# Designing a nanobody against a DUF2281 domain-containing protein

Target, a DUF2281 domain-containing protein from Chloroflexota: MAVAQPSVMFYEILDFLASLPTPEQIIAFKPSETLDQRLYYLLDQNQHDALTDEERSELDEFLRMNHFMNMLKIRMREKLAAS

Starting nanobody, numbered sequentially: EVQLVESGGGLVQAGDSLRLSCTASGRTFSILTMAWFRQAPGKEREFVSVISRVDGSTDYADSVRGRFSISADSAKNTVYLQMNSLKPEDTAVYYCAVSNDFLLGVVRRPLAIDHWGQGTQVTVSS

A model of the two together, with the target as the first chain:
């Protein structure tokens, strides 16, 4: 039975942002090792054209969340450089 | 922690070729793009090339397009830069770079880079 897994990274980011992190903490943000293993698996499956539709949706969510965090980190780096 | 190890730099003559490599190790969760930047003396670090680990797409700075080729071995977390028809203007320290973003247009910005390598010197004499 397939179970959707996309919410783990969402909750990690949500909880992190709710802690009201500083610019430095945002730049240093790293998701859990469990997400590292899952993303690695999804990327490998994608490179072999082996993703299921559910896994494609999960990979797309990872990509959007990584992009969101990267844009936030860019803003934080800009802020710190201007000081 | 991510570590990036570059190799392949050196001193060559104009018109020669070099191949740079960079291997990422450690916690690589956030690496969706791998890129090369370079910095000539007295200049700012500038984008050279990028490859996506998501779909294998690539992009290049206009100054190197057609002469440089980026490729990757995802099984080894390694990116390569094949540099052909080298010119004295290509003289710089070349840096391996990685980002957690998949959008190549964003990753051209140094501020989008999560980790930098130590750099490898490429010197092209006339």
């Amino acid at each position: 039975m397939a179970v959707a897994q996309p919410s783990v990274m969402f909750y990690e980011i949500l909880d992190f942002l709710a802690s009201l992190p500083t610019p430095e903490q945002i730049i240093a943000f790293k998701p859990s090792e469990t997400l590292d293993q899952r993303l690695y698996y999804l990327l490998d499956q994608n490179q072999h054209d082996a993703l299921t539709d559910e896994e494609r949706s999960e990979l797309d969510e990872f990509l959007r969340m990584n992009h969101f965090m990267n844009m936030l980190k860019i803003r934080m780096r800009e802020k710190l450089a201007a000081s | 922690e991510v570590q990036l190890v570059e190799s392949g730099g050196g001193l060559v003559q104009a018109g020669d070729s070099l191949r740079l490599s960079c291997t990422a190790s450690g916690r690589t969760f956030s690496i969706l793009t791998m890129a090369w930047f370079r910095q000539a003396p007295g200049k700012e670090r500038e984008f050279v090339s990028v490859i996506s680990r998501v779909d294998g797409s690539t992009d290049y700075a206009d100054s190197v397009r057609g002469r440089f080729s980026i490729s990757a071995d995802s099984a080894k977390n390694t990116v390569y830069l094949q540099m052909n028809s080298l010119k004295p203007e290509d003289t710089a320290v070349y840096y391996c770079a990685v980002s957690n973003d998949f959008l190549l247009g964003v990753v051209r910005r140094p501020l989008a880079i999560d980790h930098w390598g130590q750099g490898t010197q490429v010197t092209v004499s006339s």

All structures and binding outcomes here are computed predictions, and none has been measured.

## CDR3 and CDR1 along the target helices

Problem: With the starting nanobody as the template, what does Asp101Thr/Val106Ile do?

Solution: The predicted effect is negative. Binder Asp101 hydrogen-bonds to target His67 and Asn70, whereas threonine only rests against Asn70. Binder position 106 trades packing with target Met71 for a glancing touch on Ile74. Either replacement could be responsible.

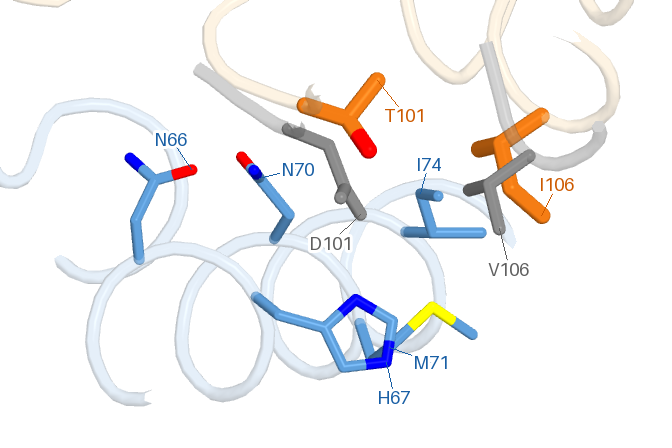
Asp101Thr/Val106Ile near target His67, Asn70 and Met71, with old side chains gray, new ones orange and target residues blue. The close-ups each come from a single predicted structure, whose polar contacts are dashed; only those that persist from model to model count as bonds in the text.

Problem: How does Phe29Ala/Asp101Met fare?

Solution: It ranks far worse. The template sets Phe29 against target Asp36, while the variant cannot be placed reliably. Methionine lacks the hydrogen-bonding carboxylate of binder Asp101, a possible cause.

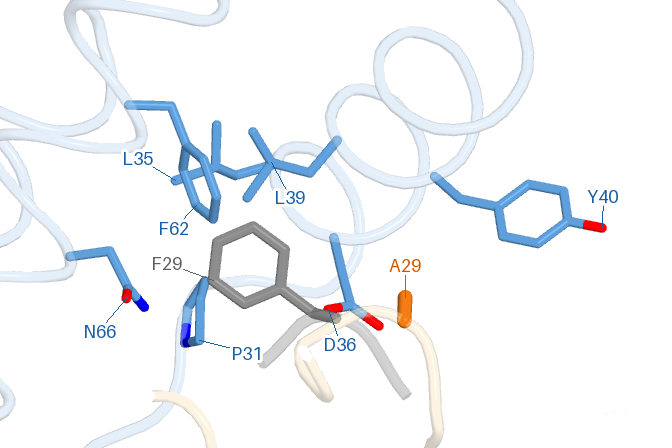
Phe29Ala near target Asp36, Leu39 and Tyr40.

Problem: What follows from Ile31Asn/Leu111Phe?

Solution: Predicted affinity is about the same, and the template stays. Binder Asn31 grazes target Tyr40, where isoleucine had no steady contact. Binder Phe111 loses target Ile74 but keeps leucine's packing against Arg77 and Glu78 and its backbone hydrogen bond to Arg77.

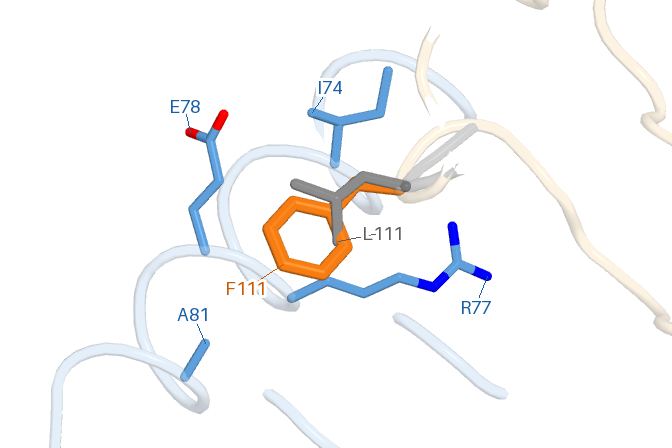
Leu111Phe beside target Ile74, Arg77 and Glu78.

Problem: What happens with Phe29Trp/Asp101Tyr?

Solution: There is a large predicted loss. Without a dependable pose, the old contacts with target Asp36, His67 and Asn70 cannot be traced. The larger side chains may crowd the interface, and the binder again loses its carboxylate at 101.

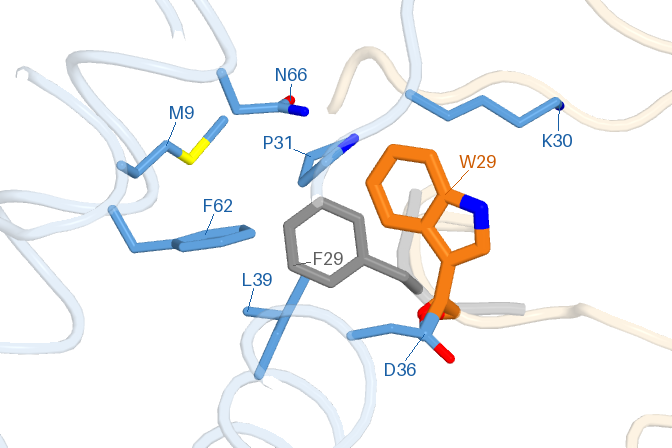
Phe29Trp near target Pro31, Asp36 and Leu39.

Problem: Where does Arg27His/Asp114Gln rank?

Solution: It ranks far worse, and its placement is uncertain. In the template, Arg27 hydrogen-bonds to the backbone of target Pro31 and lies against Glu33, while binder Asp114 forms salt bridges with target Lys73 and Arg77. Removing complementary charges at both ends plausibly loosens the fit.

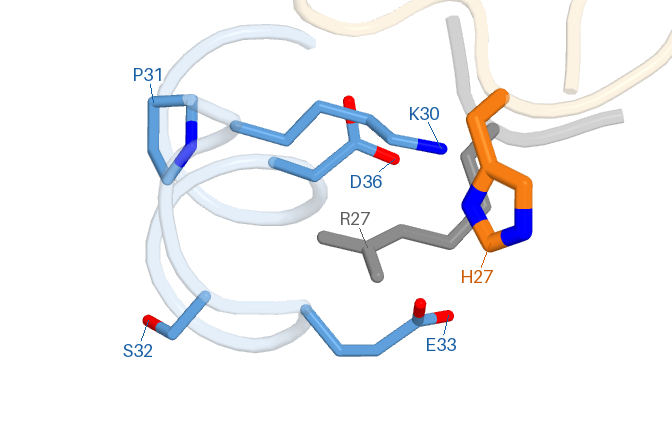
Arg27His beside target Pro31, Glu33 and Asp36.

Problem: What does Phe29Ala/Phe102Pro bring?

Solution: It brings a predicted gain and becomes the template. Binder Ala29 still meets target Asp36. Binder Pro102 keeps target Leu63 and adds His67, although binder Leu32 loses Leu63. Proline may stiffen CDR3 favorably, but its share is not isolated. Since Ala29 is accommodated here, Asp101Met is the likelier culprit in the second step.

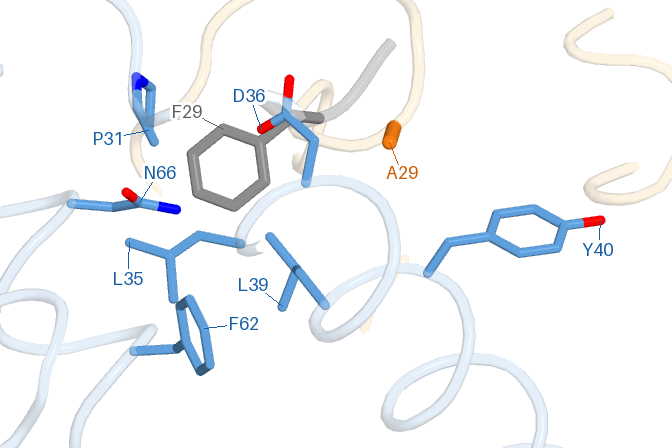
Phe29Ala with target Pro31, Asp36 and Tyr40.

## CDR2 and its neighboring loops

Problem: How does Val54Gly/Ala112Ile compare with this template?

Solution: Predicted affinity is much lower. Glycine gives up valine's backbone hydrogen bond to target Asn46 and its packing against Leu63. Binder Ile112 reaches target Asn70 as well as Ile74, but the nanobody shifts, moving its Ala29 from target Asp36 to Tyr40 and Asp44. A lost anchor or added bulk could drive that movement.

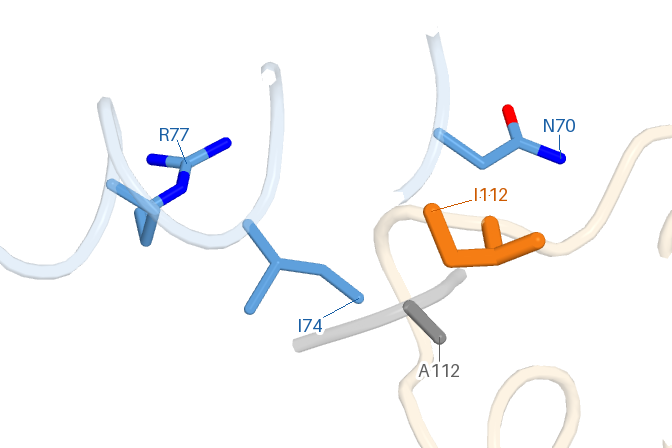
Ala112Ile beside target Asn70, Ile74 and Arg77.

Problem: What is the effect of Leu103Phe/Leu111Ala?

Solution: The pair is predicted to be very harmful. Binder position 103 still contacts target His67. Binder Ala111 retains the backbone hydrogen bond but loses all packing against target Ile74, Arg77 and Glu78, suggesting that alanine is too short.

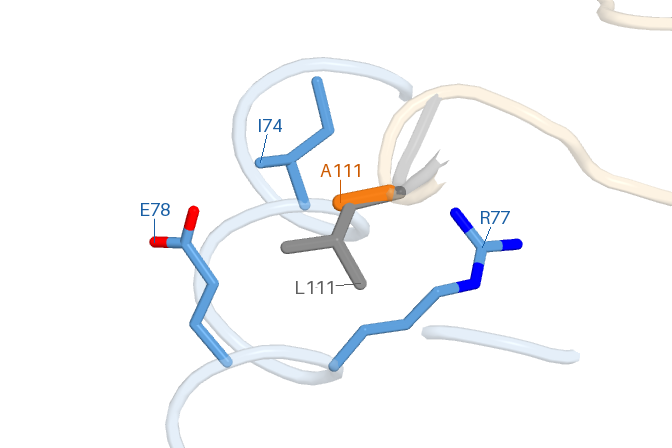
Leu111Ala facing target Ile74, Arg77 and Glu78.

Problem: What comes of Ala29Lys/Asn100Thr?

Solution: Predicted affinity is higher, and both replacements enter the template. Where alanine met only target Asp36, the longer lysine also lies along Gln37 and Tyr40. Binder Thr100 forms a backbone hydrogen bond with target Asn66, which asparagine merely brushed. Both may contribute.

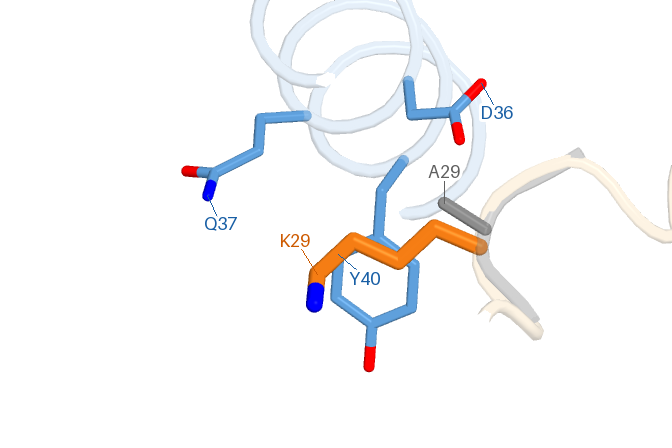
Ala29Lys beside target Asp36, Gln37 and Tyr40.

Problem: How does the new template respond to Arg53Ser/Ile113Ser?

Solution: The predicted effect is strongly negative. Binder Arg53 only skims target Tyr40, Leu43 and Gln47, and serine gains a backbone hydrogen bond with Gln47. Binder position 113 grazes target Arg77 either way. These contacts do not explain the loss.

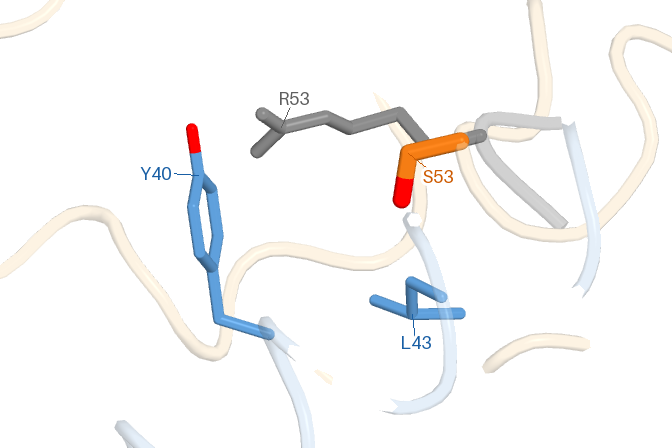
Arg53Ser near target Tyr40 and Leu43.

Problem: What about Leu32Arg/Arg53Ile?

Solution: This step ranks far worse and yields no trustworthy pose. Binder Leu32 normally nestles against target Leu43 and Asn66, a partly nonpolar spot that may resist a charge. The second replacement of binder Arg53 could matter too, despite its light contacts.

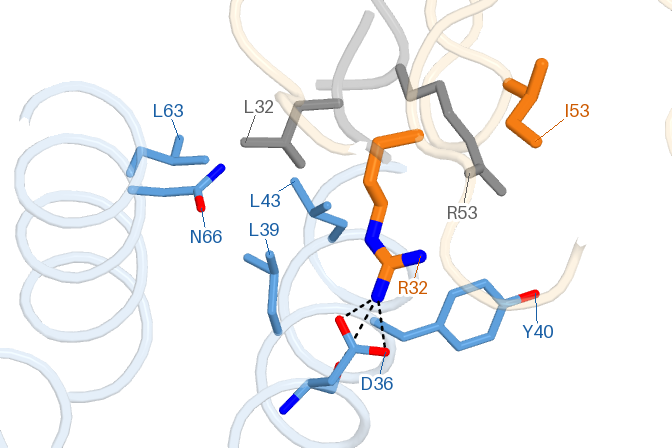
Leu32Arg/Arg53Ile near target Tyr40, Leu43 and Asn66.

## CDR3 from target Leu63 to Glu78

Problem: What does Pro102Phe/Arg109Ser do?

Solution: A large predicted loss follows. The restored phenylalanine touches target Leu63 but lacks proline's contact with His67, and serine drops arginine's salt bridge to target Glu78. Binder Leu32 also leaves target Asn66. The costs of lost packing and lost charge cannot be separated.

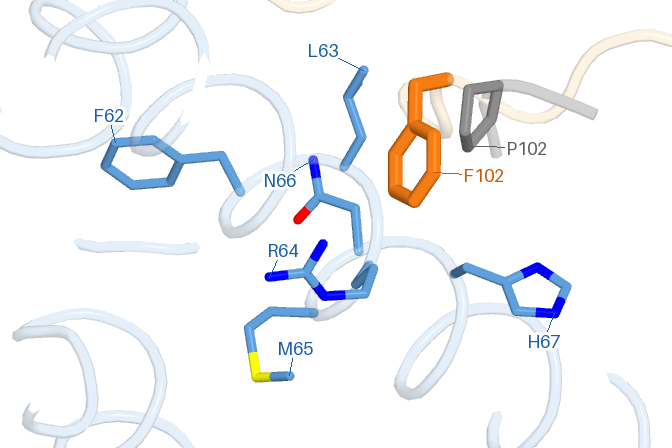
Pro102Phe beside target Leu63, Asn66 and His67.

Problem: How does Leu111Ile/Ile113Trp perform?

Solution: Its predicted affinity is far lower. Binder Ile111 holds target Arg77 and Glu78 but loses Ile74, while binder position 113 still only brushes Arg77. Phe111 lost Ile74 harmlessly, so other changes may matter more: binder Asp114 loses its bridge to target Lys73, and binder Leu32 parts from target Asn66.

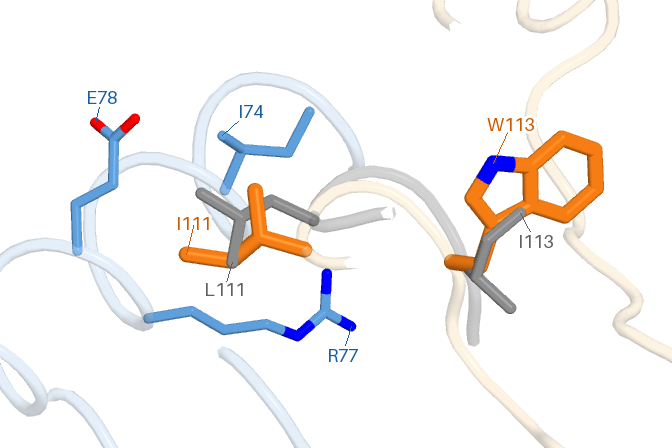
Leu111Ile/Ile113Trp near target Ile74, Arg77 and Glu78.

## CDR1 around target Asp36 and Leu43

Problem: What results from Leu32Tyr/Thr100Val?

Solution: The pair is predicted to be severely harmful, leaving the pose unresolved. Tyrosine may be too large for leucine's place against target Leu43 and Asn66. Valine removes a hydroxyl, which might disturb the binder loop that hydrogen-bonds to Asn66.

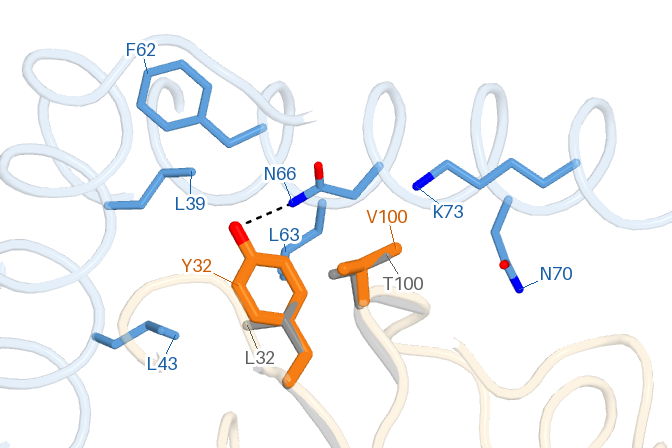
Leu32Tyr/Thr100Val near target Leu43, Asn66 and Asn70.

Problem: Where does Lys29Tyr/Leu111Ser stand?

Solution: It ranks worse. Binder Tyr29 keeps target Asp36 and Tyr40 but misses Gln37. Binder Ser111 keeps the backbone bond to target Arg77 and exchanges leucine's packing for a hydrogen bond to Glu78, perhaps only partial compensation.

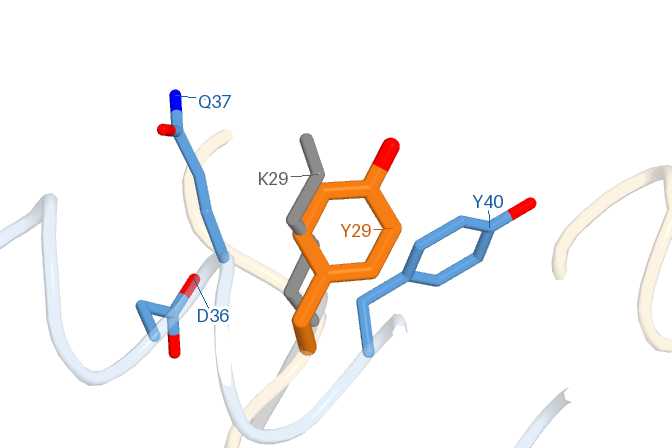
Lys29Tyr beside target Asp36, Gln37 and Tyr40.

Problem: What does Arg27Leu/Leu32Tyr change?

Solution: Predicted affinity is much lower, and no reliable pose emerges. In this template, Arg27 forms salt bridges with target Glu33 and Asp36, which leucine cannot make. Binder Tyr32 may again fit poorly against target Leu43 and Asn66, so the cause is ambiguous.

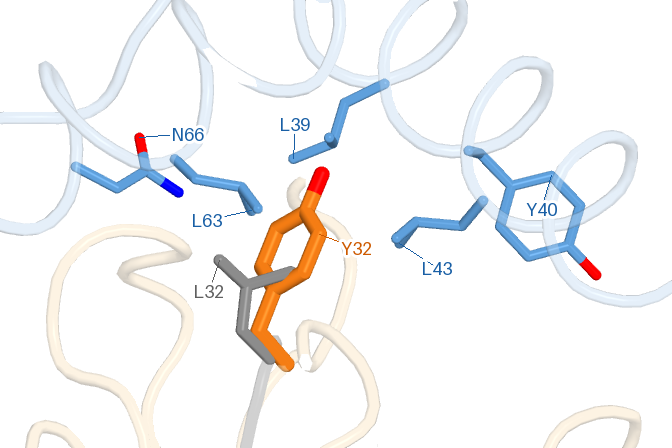
Leu32Tyr, laid onto the earlier design's pose, near target Leu43, Leu63 and Asn66.

## The whole interface

The best design carries Phe29Lys/Asn100Thr/Phe102Pro, has a confidently predicted interface and ranks far better than the start.

Its sequence: EVQLVESGGGLVQAGDSLRLSCTASGRTKSILTMAWFRQAPGKEREFVSVISRVDGSTDYADSVRGRFSISADSAKNTVYLQMNSLKPEDTAVYYCAVSTDPLLGVVRRPLAIDHWGQGTQVTVSS

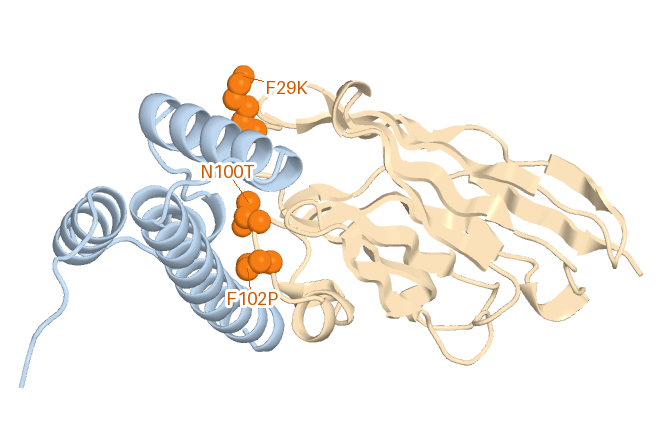
The final complex, with the target pale blue, the binder pale orange and side chains that differ from the start as orange spheres.

The predictions favor complementary charges around a closely fitted center. Binder Arg27 pairs with target Glu33 and Asp36, binder Arg109 with target Glu78, and binder Asp114 with target Lys73 and Arg77. In the middle, the binder's short, acidic Asp101 hydrogen-bonds to target His67 and Asn70.

For packing, they favor modest nonpolar side chains on the binder: Leu32, Val54, Pro102, Leu103, Ala112 and Leu111, where phenylalanine also appears tolerated. A long lysine at 29 together with threonine at 100 extends the modelled interface.

They disfavor removing those charges, enlarging binder position 32, or shrinking 54 or 111. Variants replacing binder Arg53 or Ile113 also rank far worse, so light contact does not guarantee freedom to change. Because every step combines replacements, each preference at a single position remains an inference.